# Designing an antibody Fv against an AlpA family phage regulatory protein

The target, an AlpA family phage regulatory protein from Aeromonas: MSQTAQLIDQNGLCHKLAISRPTLWRRRKDDPAFPKPIFIGPRAVRFCLADVEAYIEHLAAKGGRK

The starting Fv: VH: QVQLQESGPGLVKPSETLSLTCTVSGGSISFSNFFWGWIRQPPGKGLEWIGSIYYSGSTNYNPSLKSRVTISVDTSKNQFSLKMNSMTAADTAVYYCARSPVYTTLLGLQPFPLFLVYWGQGTLVTVSS VL: QSALTQPPSVSGAPGQRVAISCTGSSANIGANNFVHWYQQLPRTAPKLLIYGSDDRDSGVPDRFSGSQSGTSASLVITGLQPEDEADYFCQSYDVSLSALVFGTGTKVTVL

Here is the predicted structure of the unmutated complex.
Amino acid sequence: MSQTAQLIDQNGLCHKLAISRPTLWRRRKDDPAFPKPIFIGPRAVRFCLADVEAYIEHLAAKGGRK
Amino acid sequence: QVQLQESGPGLVKPSETLSLTCTVSGGSISFSNFFWGWIRQPPGKGLEWIGSIYYSGSTNYNPSLKSRVTISVDTSKNQFSLKMNSMTAADTAVYYCARSPVYTTLLGLQPFPLFLVYWGQGTLVTVSS
Amino acid sequence: QSALTQPPSVSGAPGQRVAISCTGSSANIGANNFVHWYQQLPRTAPKLLIYGSDDRDSGVPDRFSGSQSGTSASLVITGLQPEDEADYFCQSYDVSLSALVFGTGTKVTVL
Repeated sequence: MSQTAQLIDQNGLCHKLAISRPTLWRRRKDDPAFPKPIFIGPRAVRFCLADVEAYIEHLAAKGGRK
Repeated sequence: QVQLQESGPGLVKPSETLSLTCTVSGGSISFSNFFWGWIRQPPGKGLEWIGSIYYSGSTNYNPSLKSRVTISVDTSKNQFSLKMNSMTAADTAVYYCARSPVYTTLLGLQPFPLFLVYWGQGTLVTVSS
Repeated sequence: QSALTQPPSVSGAPGQRVAISCTGSSANIGANNFVHWYQQLPRTAPKLLIYGSDDRDSGVPDRFSGSQSGTSASLVITGLQPEDEADYFCQSYDVSLSALVFGTGTKVTVL
């Protein structure tokens, strides 16, 4: 049985995207395709894994040509 | 790069309605990742959040101003606007528009802003007879 | 309607350390809500400096740092520079007001 939603924190997101925290911040504030952060409590922010994986596919499609 | 520019009258008579517009360039007001806000600052004083709007038309207002404030969005013009009724001398301030990333919840509750990232240059509004 | 209190001014010589306090209540900082900081240079719009209590915005020097404990937050500037002379505002969310709230502001003077 799959979980209804898997969530990862900011460190997990940086790891999954292979980016630094400053780069993650620049994408959060500027990239309209970036996964929306989910507030789950005071100072507790997560990202839905399915949205992160969709974003990775988006980046692969965008960066696939020169 | 996103840029925000306030426009509107610099002078408003007491009891009249202030109407300001923020024009967004270098980005779209229709993006679901962003919230749009109005903030004001009386000369030589601190900052006051007026309210914020999502592109869908959903608003959040400062309760101290809510009875006289309306914020609206016009996605076709890439603009959002502030109307404030019953202006008095105490409403003299520099008015700023701003963009913020949104936060959501697991239950799909209404998006909300937490802080302001990109600011317009501000426009002074003086309330005087 | 200022729910957050800051000292009106602080000062220091170039190279020194200054700290700006931001004191709130159980409805805002004490509810463990994030604290953000803005720098406002003379005759300019505020600029985001610190977000999420302790993270620097892009391009902000590492001599700026933020922290939060209990009902209070602090902005620290080390190695104070003449260009740091500005007004600084803290900001949080107040659950009882359902509103963004700003601090009263602090003028930093470089001697």

The site runs from a helical face (R21, W25, R26, R28, K29, D30), through a loop (D31 to P37) and a strand (I38 to I40), to a loop carrying P42 and R43. Target residues have no prefix, while antibody residues take H: or L: and are numbered sequentially along each chain. Every structure and binding effect here comes from computation, not from measurement.

Each step mutates the template, the best design so far, and is ranked against it.

## The heavy-chain loops and their light-chain partners

Step 1. What does H:S32->G/H:F34->Y do in CDR-H1?

Prediction: The variant ranks far lower. In the template, H:S32 hydrogen-bonds to K36, and H:F34 rests against K29, D30 and P32. Glycine removes a hydroxyl and loosens the backbone, while tyrosine adds a hydroxyl that may not fit. No reliable pose emerges, and either mutation could be responsible.

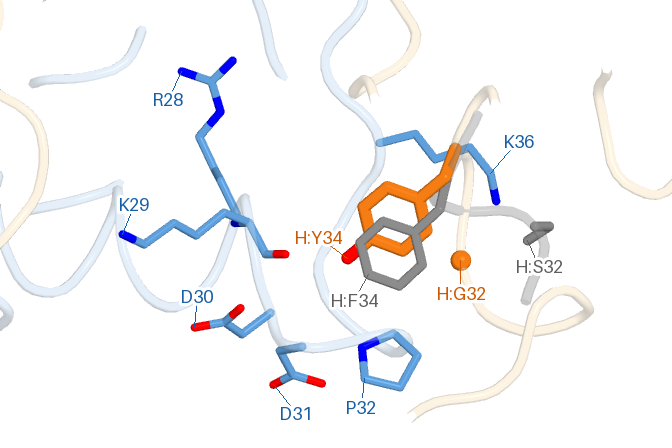
H:S32->G/H:F34->Y laid onto the template's pose near K29, D30, P32 and K36, with old side chains gray, new ones orange and target residues blue. These views use one predicted model apiece and draw its polar contacts as dashes; a bond that most other predictions lack is treated as absent in the text.

Step 2. How does H:F112->T in CDR-H3 fare?

Prediction: It ranks higher and becomes the template. H:F112 lies against F39, whereas threonine makes no lasting contact with the target. The contacts do not explain the gain, though a smaller, more polar residue may help this long loop settle.

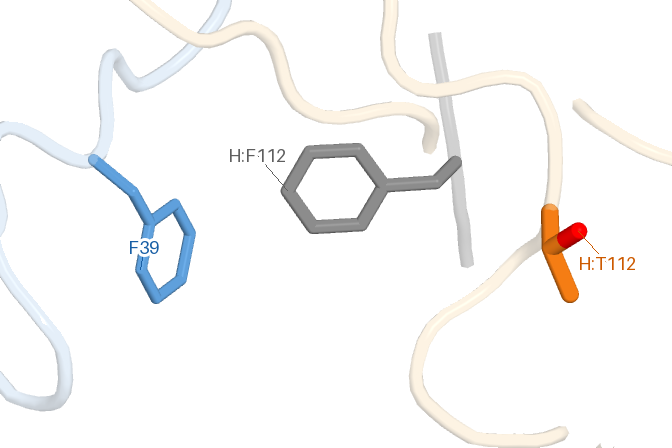
H:F112->T beside target F39.

Step 3. What follows from H:R99->I/L:S58->G?

Prediction: This pair ranks far lower. H:R99, at the base of CDR-H3, forms a salt bridge with D30 and a hydrogen bond to the K29 backbone. L:S58 in CDR-L2 also hydrogen-bonds to K29. Neither new side chain can make such bonds, and the complex cannot be modelled with confidence. Losing the charge pair is a plausible cause, but this step does not separate the two mutations.

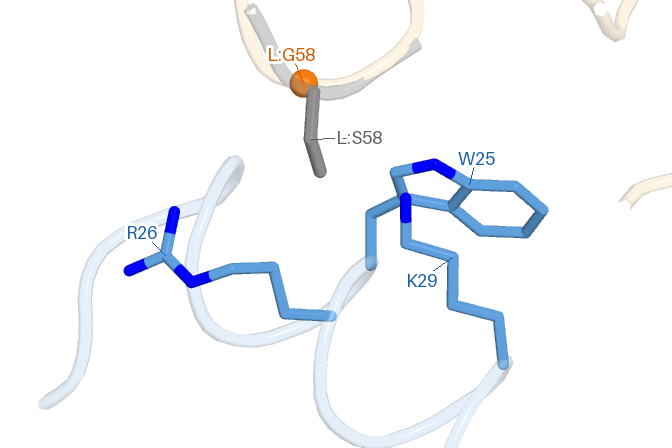
L:S58->G laid onto the template's pose near W25, R26 and K29.

Step 4. Where does H:T105->I/L:N32->H place the design?

Prediction: Far lower than the template. H:T105 in CDR-H3 only grazes I38 and F39, and L:N32 in CDR-L1 sits against P42. Both replacements are larger and might crowd the strand or the loop after it. Without a dependable pose, that remains a guess.

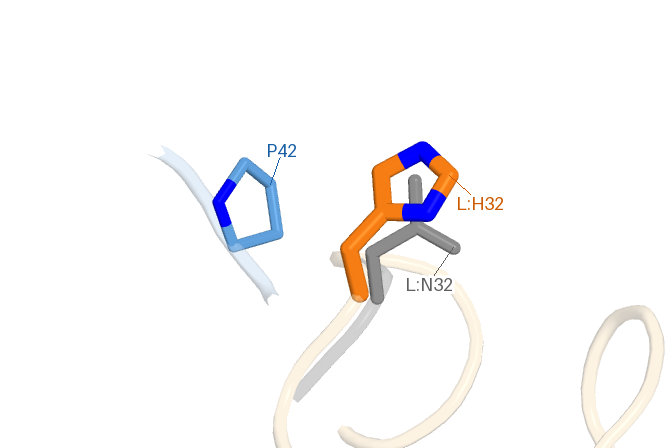
L:N32->H laid onto the template's pose beside P42.

Step 5. What happens with H:Y54->F/L:S58->F?

Prediction: The design ranks far lower. H:Y54 in CDR-H2 has only marginal contact with K36 and loses just its hydroxyl. L:S58 trades its hydrogen bond to K29 for a bulky ring, which looks the more disruptive change. The pose is too uncertain to confirm this, and neither mutation is tested alone.

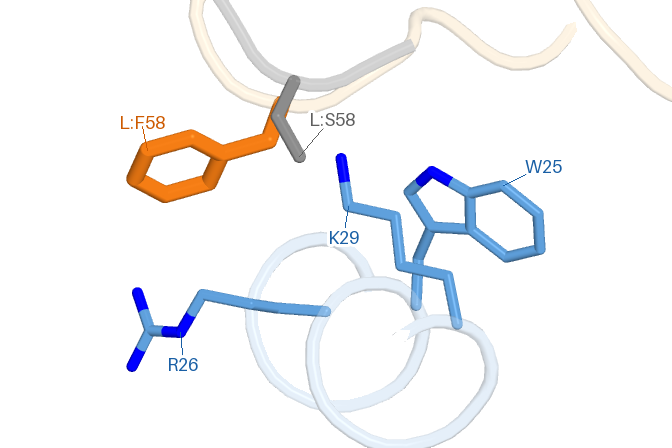
L:S58->F near W25, R26 and K29.

## Around W25, R28 and R43

Step 6. What is the effect of L:Y51->F/L:S53->D?

Prediction: The pair ranks higher, and both mutations are carried forward. Framework position L:51 packs against W25 with either ring, so that contact needs no hydroxyl. In CDR-L2, L:S53 hardly reaches R43, but aspartate lies against it and forms a salt bridge. Pairing an acid with this arginine is the likelier source of the gain, although the mutations arrive together.

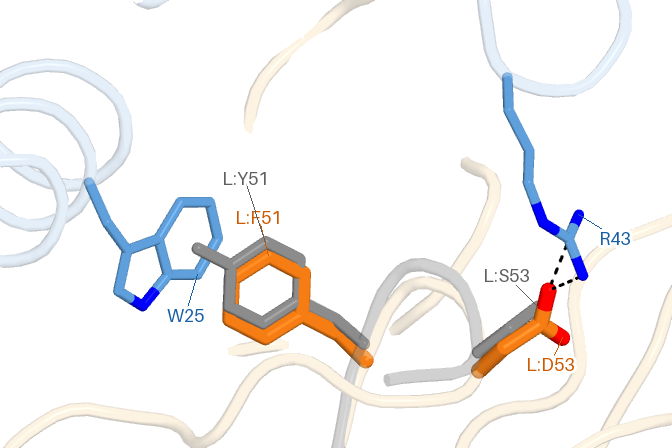
L:Y51->F/L:S53->D with target W25 and R43.

Step 7. How does CDR-H3 respond to H:Y103->N/H:F115->L?

Prediction: The result ranks higher and takes over as the template. H:Y103 hydrogen-bonds to R28 and packs against R28, P37 and F39. Asparagine keeps the hydrogen bond and the F39 contact with much less bulk. H:F115 rests on W25, which leucine only brushes, and elsewhere L:N32 gains packing against R43. Trimming two rings may let the Fv seat better, but neither mutation can take the credit alone.

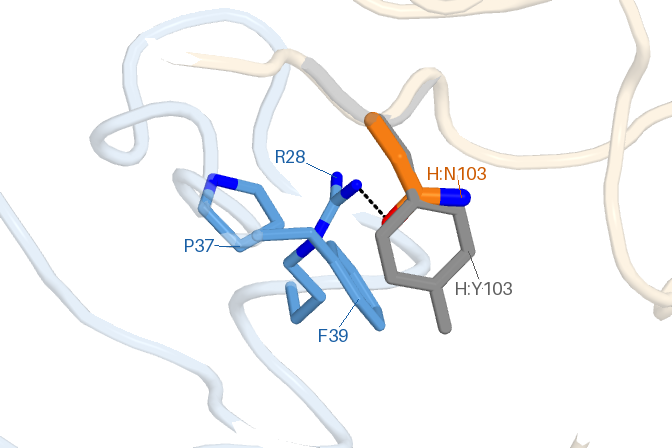
H:Y103->N among R28, P37 and F39.

Step 8. What does H:P101->L do in the same loop?

Prediction: It ranks far lower. Leucine packs against W25 and R28, which proline scarcely touches, yet H:N103 loses its hydrogen bond to R28. H:N33 also lets go of K36, while gaining a bond to the D31 backbone. Proline probably holds CDR-H3 in a shape that serves its neighbours, and the extra packing does not appear to compensate.

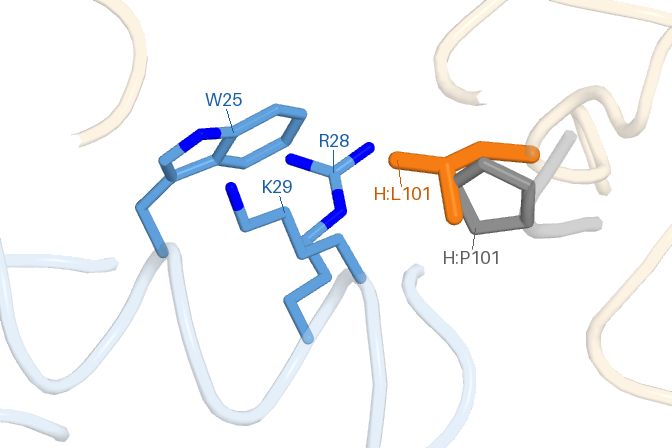
H:P101->L near W25, R28 and K29.

## The helical face and the adjoining loop

Step 9. What comes of L:S58->G by itself?

Prediction: The ranking is essentially unchanged, so the template stays. The serine's hydrogen bond to K29 disappears, leaving glycine with only slight contact, and H:P101 gains packing on W25. That bond seems dispensable, perhaps because L:D57 also pairs with K29 in the template. This points to H:R99->I as the main problem in step 3, though the template has changed since then.

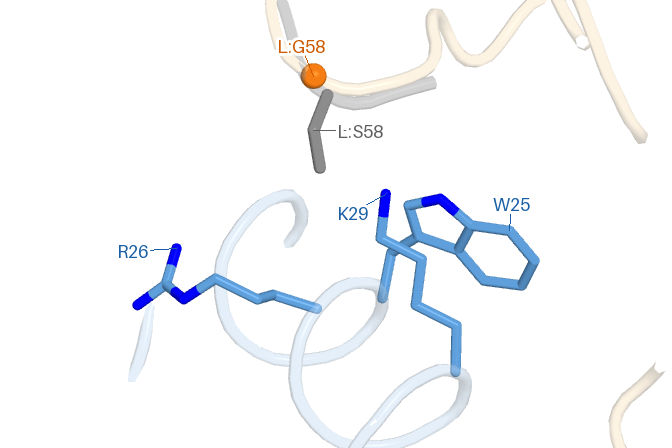
L:S58->G beside W25, R26 and K29.

Step 10. How does H:Y118->S, at the end of CDR-H3, compare?

Prediction: Serine ranks far lower. Tyrosine lies against K29 and D30 and hydrogen-bonds to D30, whereas serine holds no stable target contact. The bond from H:N103 to R28 is lost too. A hydroxyl alone is evidently not enough: the ring probably supplies both the packing surface and the reach.

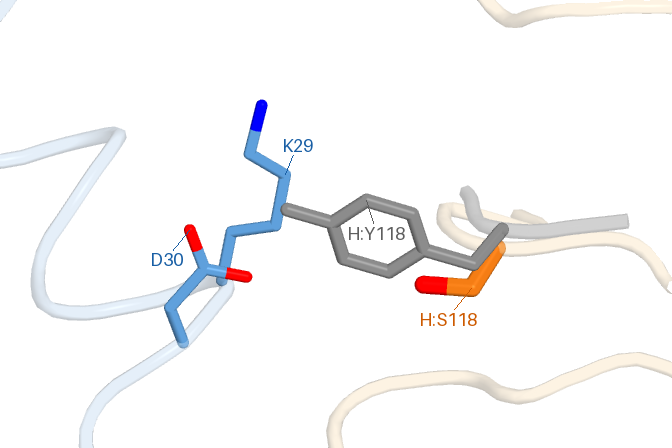
H:Y118->S with target K29 and D30.

Step 11. What is the outcome of H:F34->V/L:D55->W?

Prediction: Together they rank far lower. H:F34 covers K29 and P32, and L:D55 in CDR-L2 forms a salt bridge with R21. Valine offers less surface, while tryptophan replaces a charge with a large ring. The model finds no trustworthy pose, so the two effects cannot be untangled here.

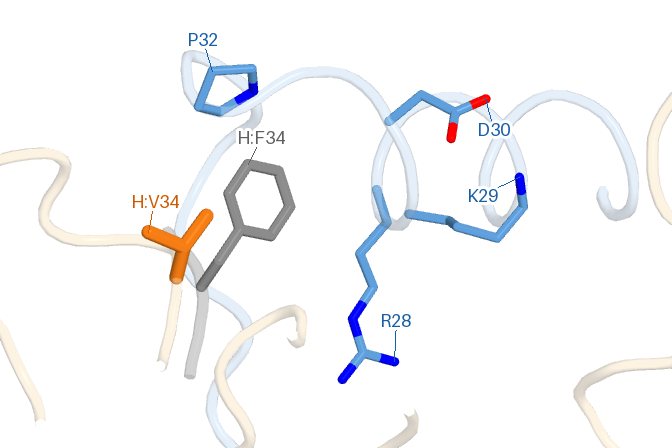
H:F34->V near R28, K29, D30 and P32.

Step 12. Where does L:D55->Y rank?

Prediction: It falls far lower than the template. Tyrosine hydrogen-bonds to R21 and packs against it, but the salt bridge is gone, and H:N33 loses its packing on K36. R21 seems to favor a compact, negatively charged partner over an aromatic one. The tryptophan in step 11 may suffer for the same reason.

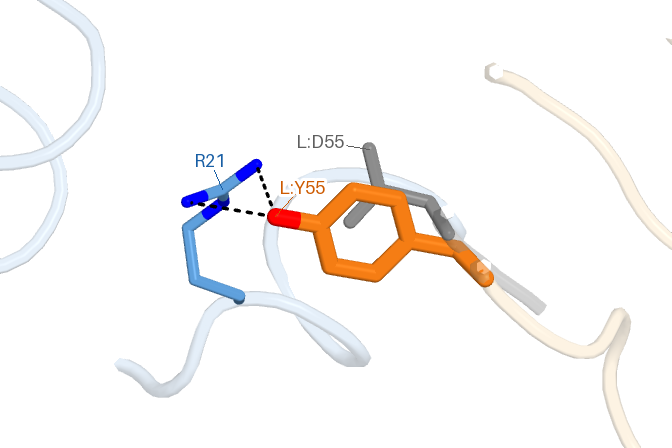
L:D55->Y beside R21.

Step 13. What does H:N33->L mean for CDR-H1?

Prediction: The mutant ranks far lower. Asparagine hydrogen-bonds to K36 and to the target backbone at P32 and F34, while packing on P32 and K36. Leucine touches all three residues but bonds to none, and H:V102 loses contact with K36. Although similar in size, leucine probably leaves the loop's polar groups covered without partners.

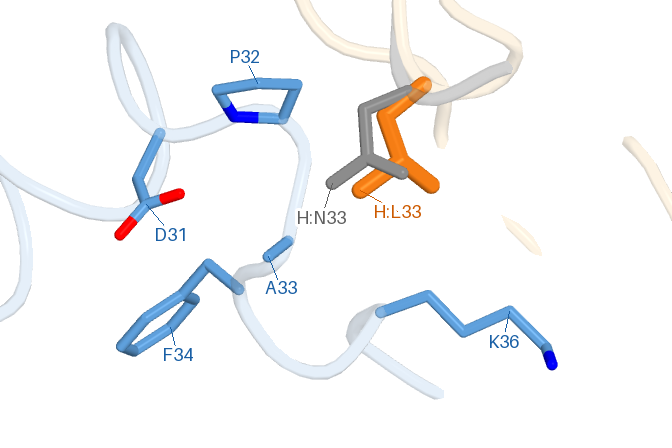
H:N33->L against the target loop at D31, P32, A33, F34 and K36.

## The strand and the P42–R43 loop

Step 14. How does H:L106->V/H:V117->Q in CDR-H3 turn out?

Prediction: This combination ranks far lower. H:L106 nestles against I38 and I40, and H:V117 against W25 and K29. Valine shortens the reach toward the isoleucines, while glutamine puts a longer, polar group beside the tryptophan. Either could spoil hydrophobic packing, but there is no credible pose to show how.

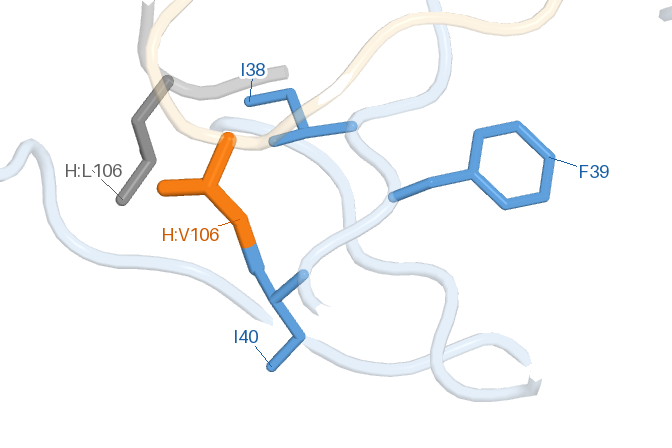
H:L106->V near I38, F39 and I40.

Step 15. What does L:N32->D/L:F51->L bring?

Prediction: It ranks about level with the template and is not carried forward. Aspartate keeps the asparagine's packing on P42 and R43 and adds a salt bridge to R43. Leucine still rests on W25, as H:P101 now does too. A second acid may add little when L:D53 already serves R43, or a gain at one position may cancel a loss at the other.

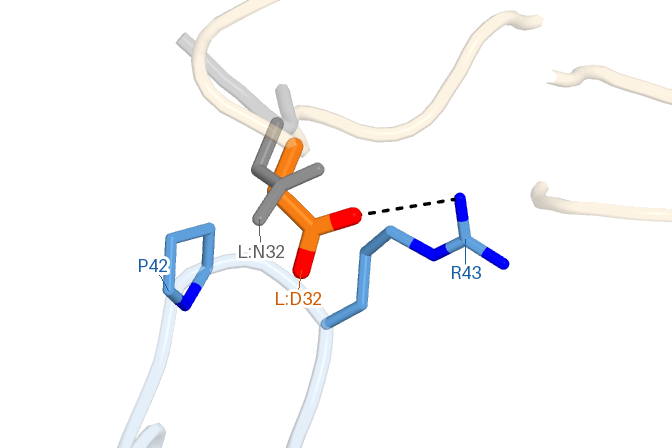
L:N32->D with target P42 and R43.

Step 16. How does L:N33->F/L:F34->W in CDR-L1 compare?

Prediction: The ranking hardly moves, and the template is kept. L:N33 only skims P42 and R43, whereas phenylalanine packs on P42. At L:34, tryptophan extends the contact from R43 to F39 and V45. However, L:Q68 loses its hydrogen bond to R43, and H:N33 its packing on K36. The larger rings seem to fit, with those losses perhaps offsetting the added surface.

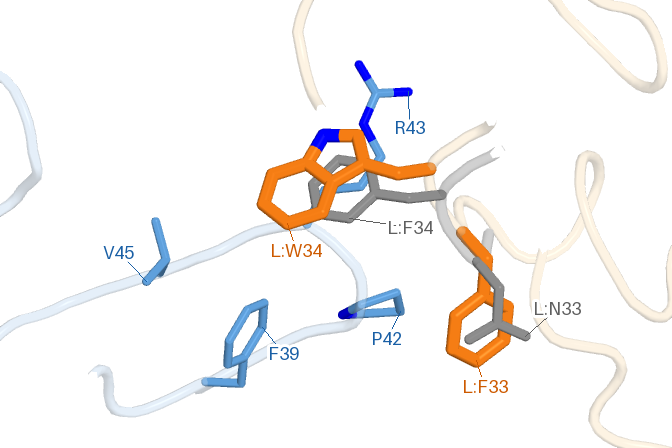
L:N33->F/L:F34->W among F39, P42, R43 and V45.

## What the target wants from a binder

The best design is the template from step 7, carrying H:Y103->N/H:F112->T/H:F115->L/L:Y51->F/L:S53->D. It ranks far higher than the starting Fv, and its interface is predicted with confidence.

Its sequence: VH: QVQLQESGPGLVKPSETLSLTCTVSGGSISFSNFFWGWIRQPPGKGLEWIGSIYYSGSTNYNPSLKSRVTISVDTSKNQFSLKMNSMTAADTAVYYCARSPVNTTLLGLQPTPLLLVYWGQGTLVTVSS VL: QSALTQPPSVSGAPGQRVAISCTGSSANIGANNFVHWYQQLPRTAPKLLIFGDDDRDSGVPDRFSGSQSGTSASLVITGLQPEDEADYFCQSYDVSLSALVFGTGTKVTVL

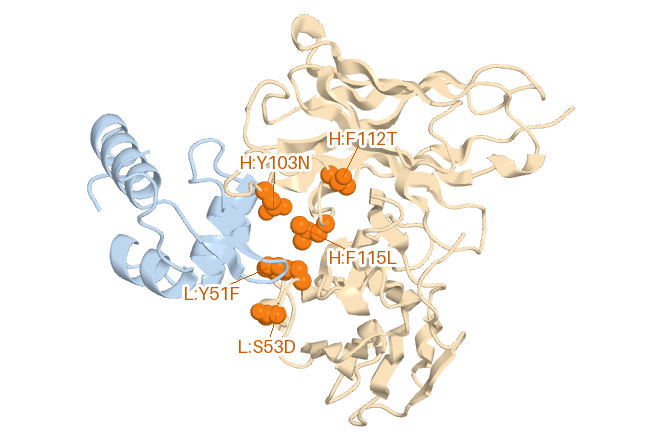
The whole final complex, with the target pale blue, the binder pale orange and side chains that differ from the start as orange spheres.

The predictions favor matched charges and well-placed hydrogen bonds. Single mutations give the clearest support to an acid at L:55 for R21, an amide at H:33 for the P32–K36 loop, tyrosine at H:118 for K29 and D30, and proline at H:101, probably for loop shape. Paired mutations suggest arginine at H:99 for D30 and aspartate at L:53 for R43. The modelled interface also uses H:N103 to bond with R28, L:D57 to hold W25 and K29, and H:T104 to pair with the target backbone at P37 and F39.

Nonpolar side chains complete the predicted fit: H:F34 on K29 and P32, H:L106 on I38 and I40, and H:V117 and L:F51 on W25. The evidence for each is less direct, since none is mutated alone.

The predictions argue against trading the salt bridge at R21 or the hydrogen bonds of H:N33 for packing, and against adding bulk for its own sake. The best design has smaller residues than the start at H:103, H:112 and H:115, while larger rings in CDR-L1 bring no net predicted gain.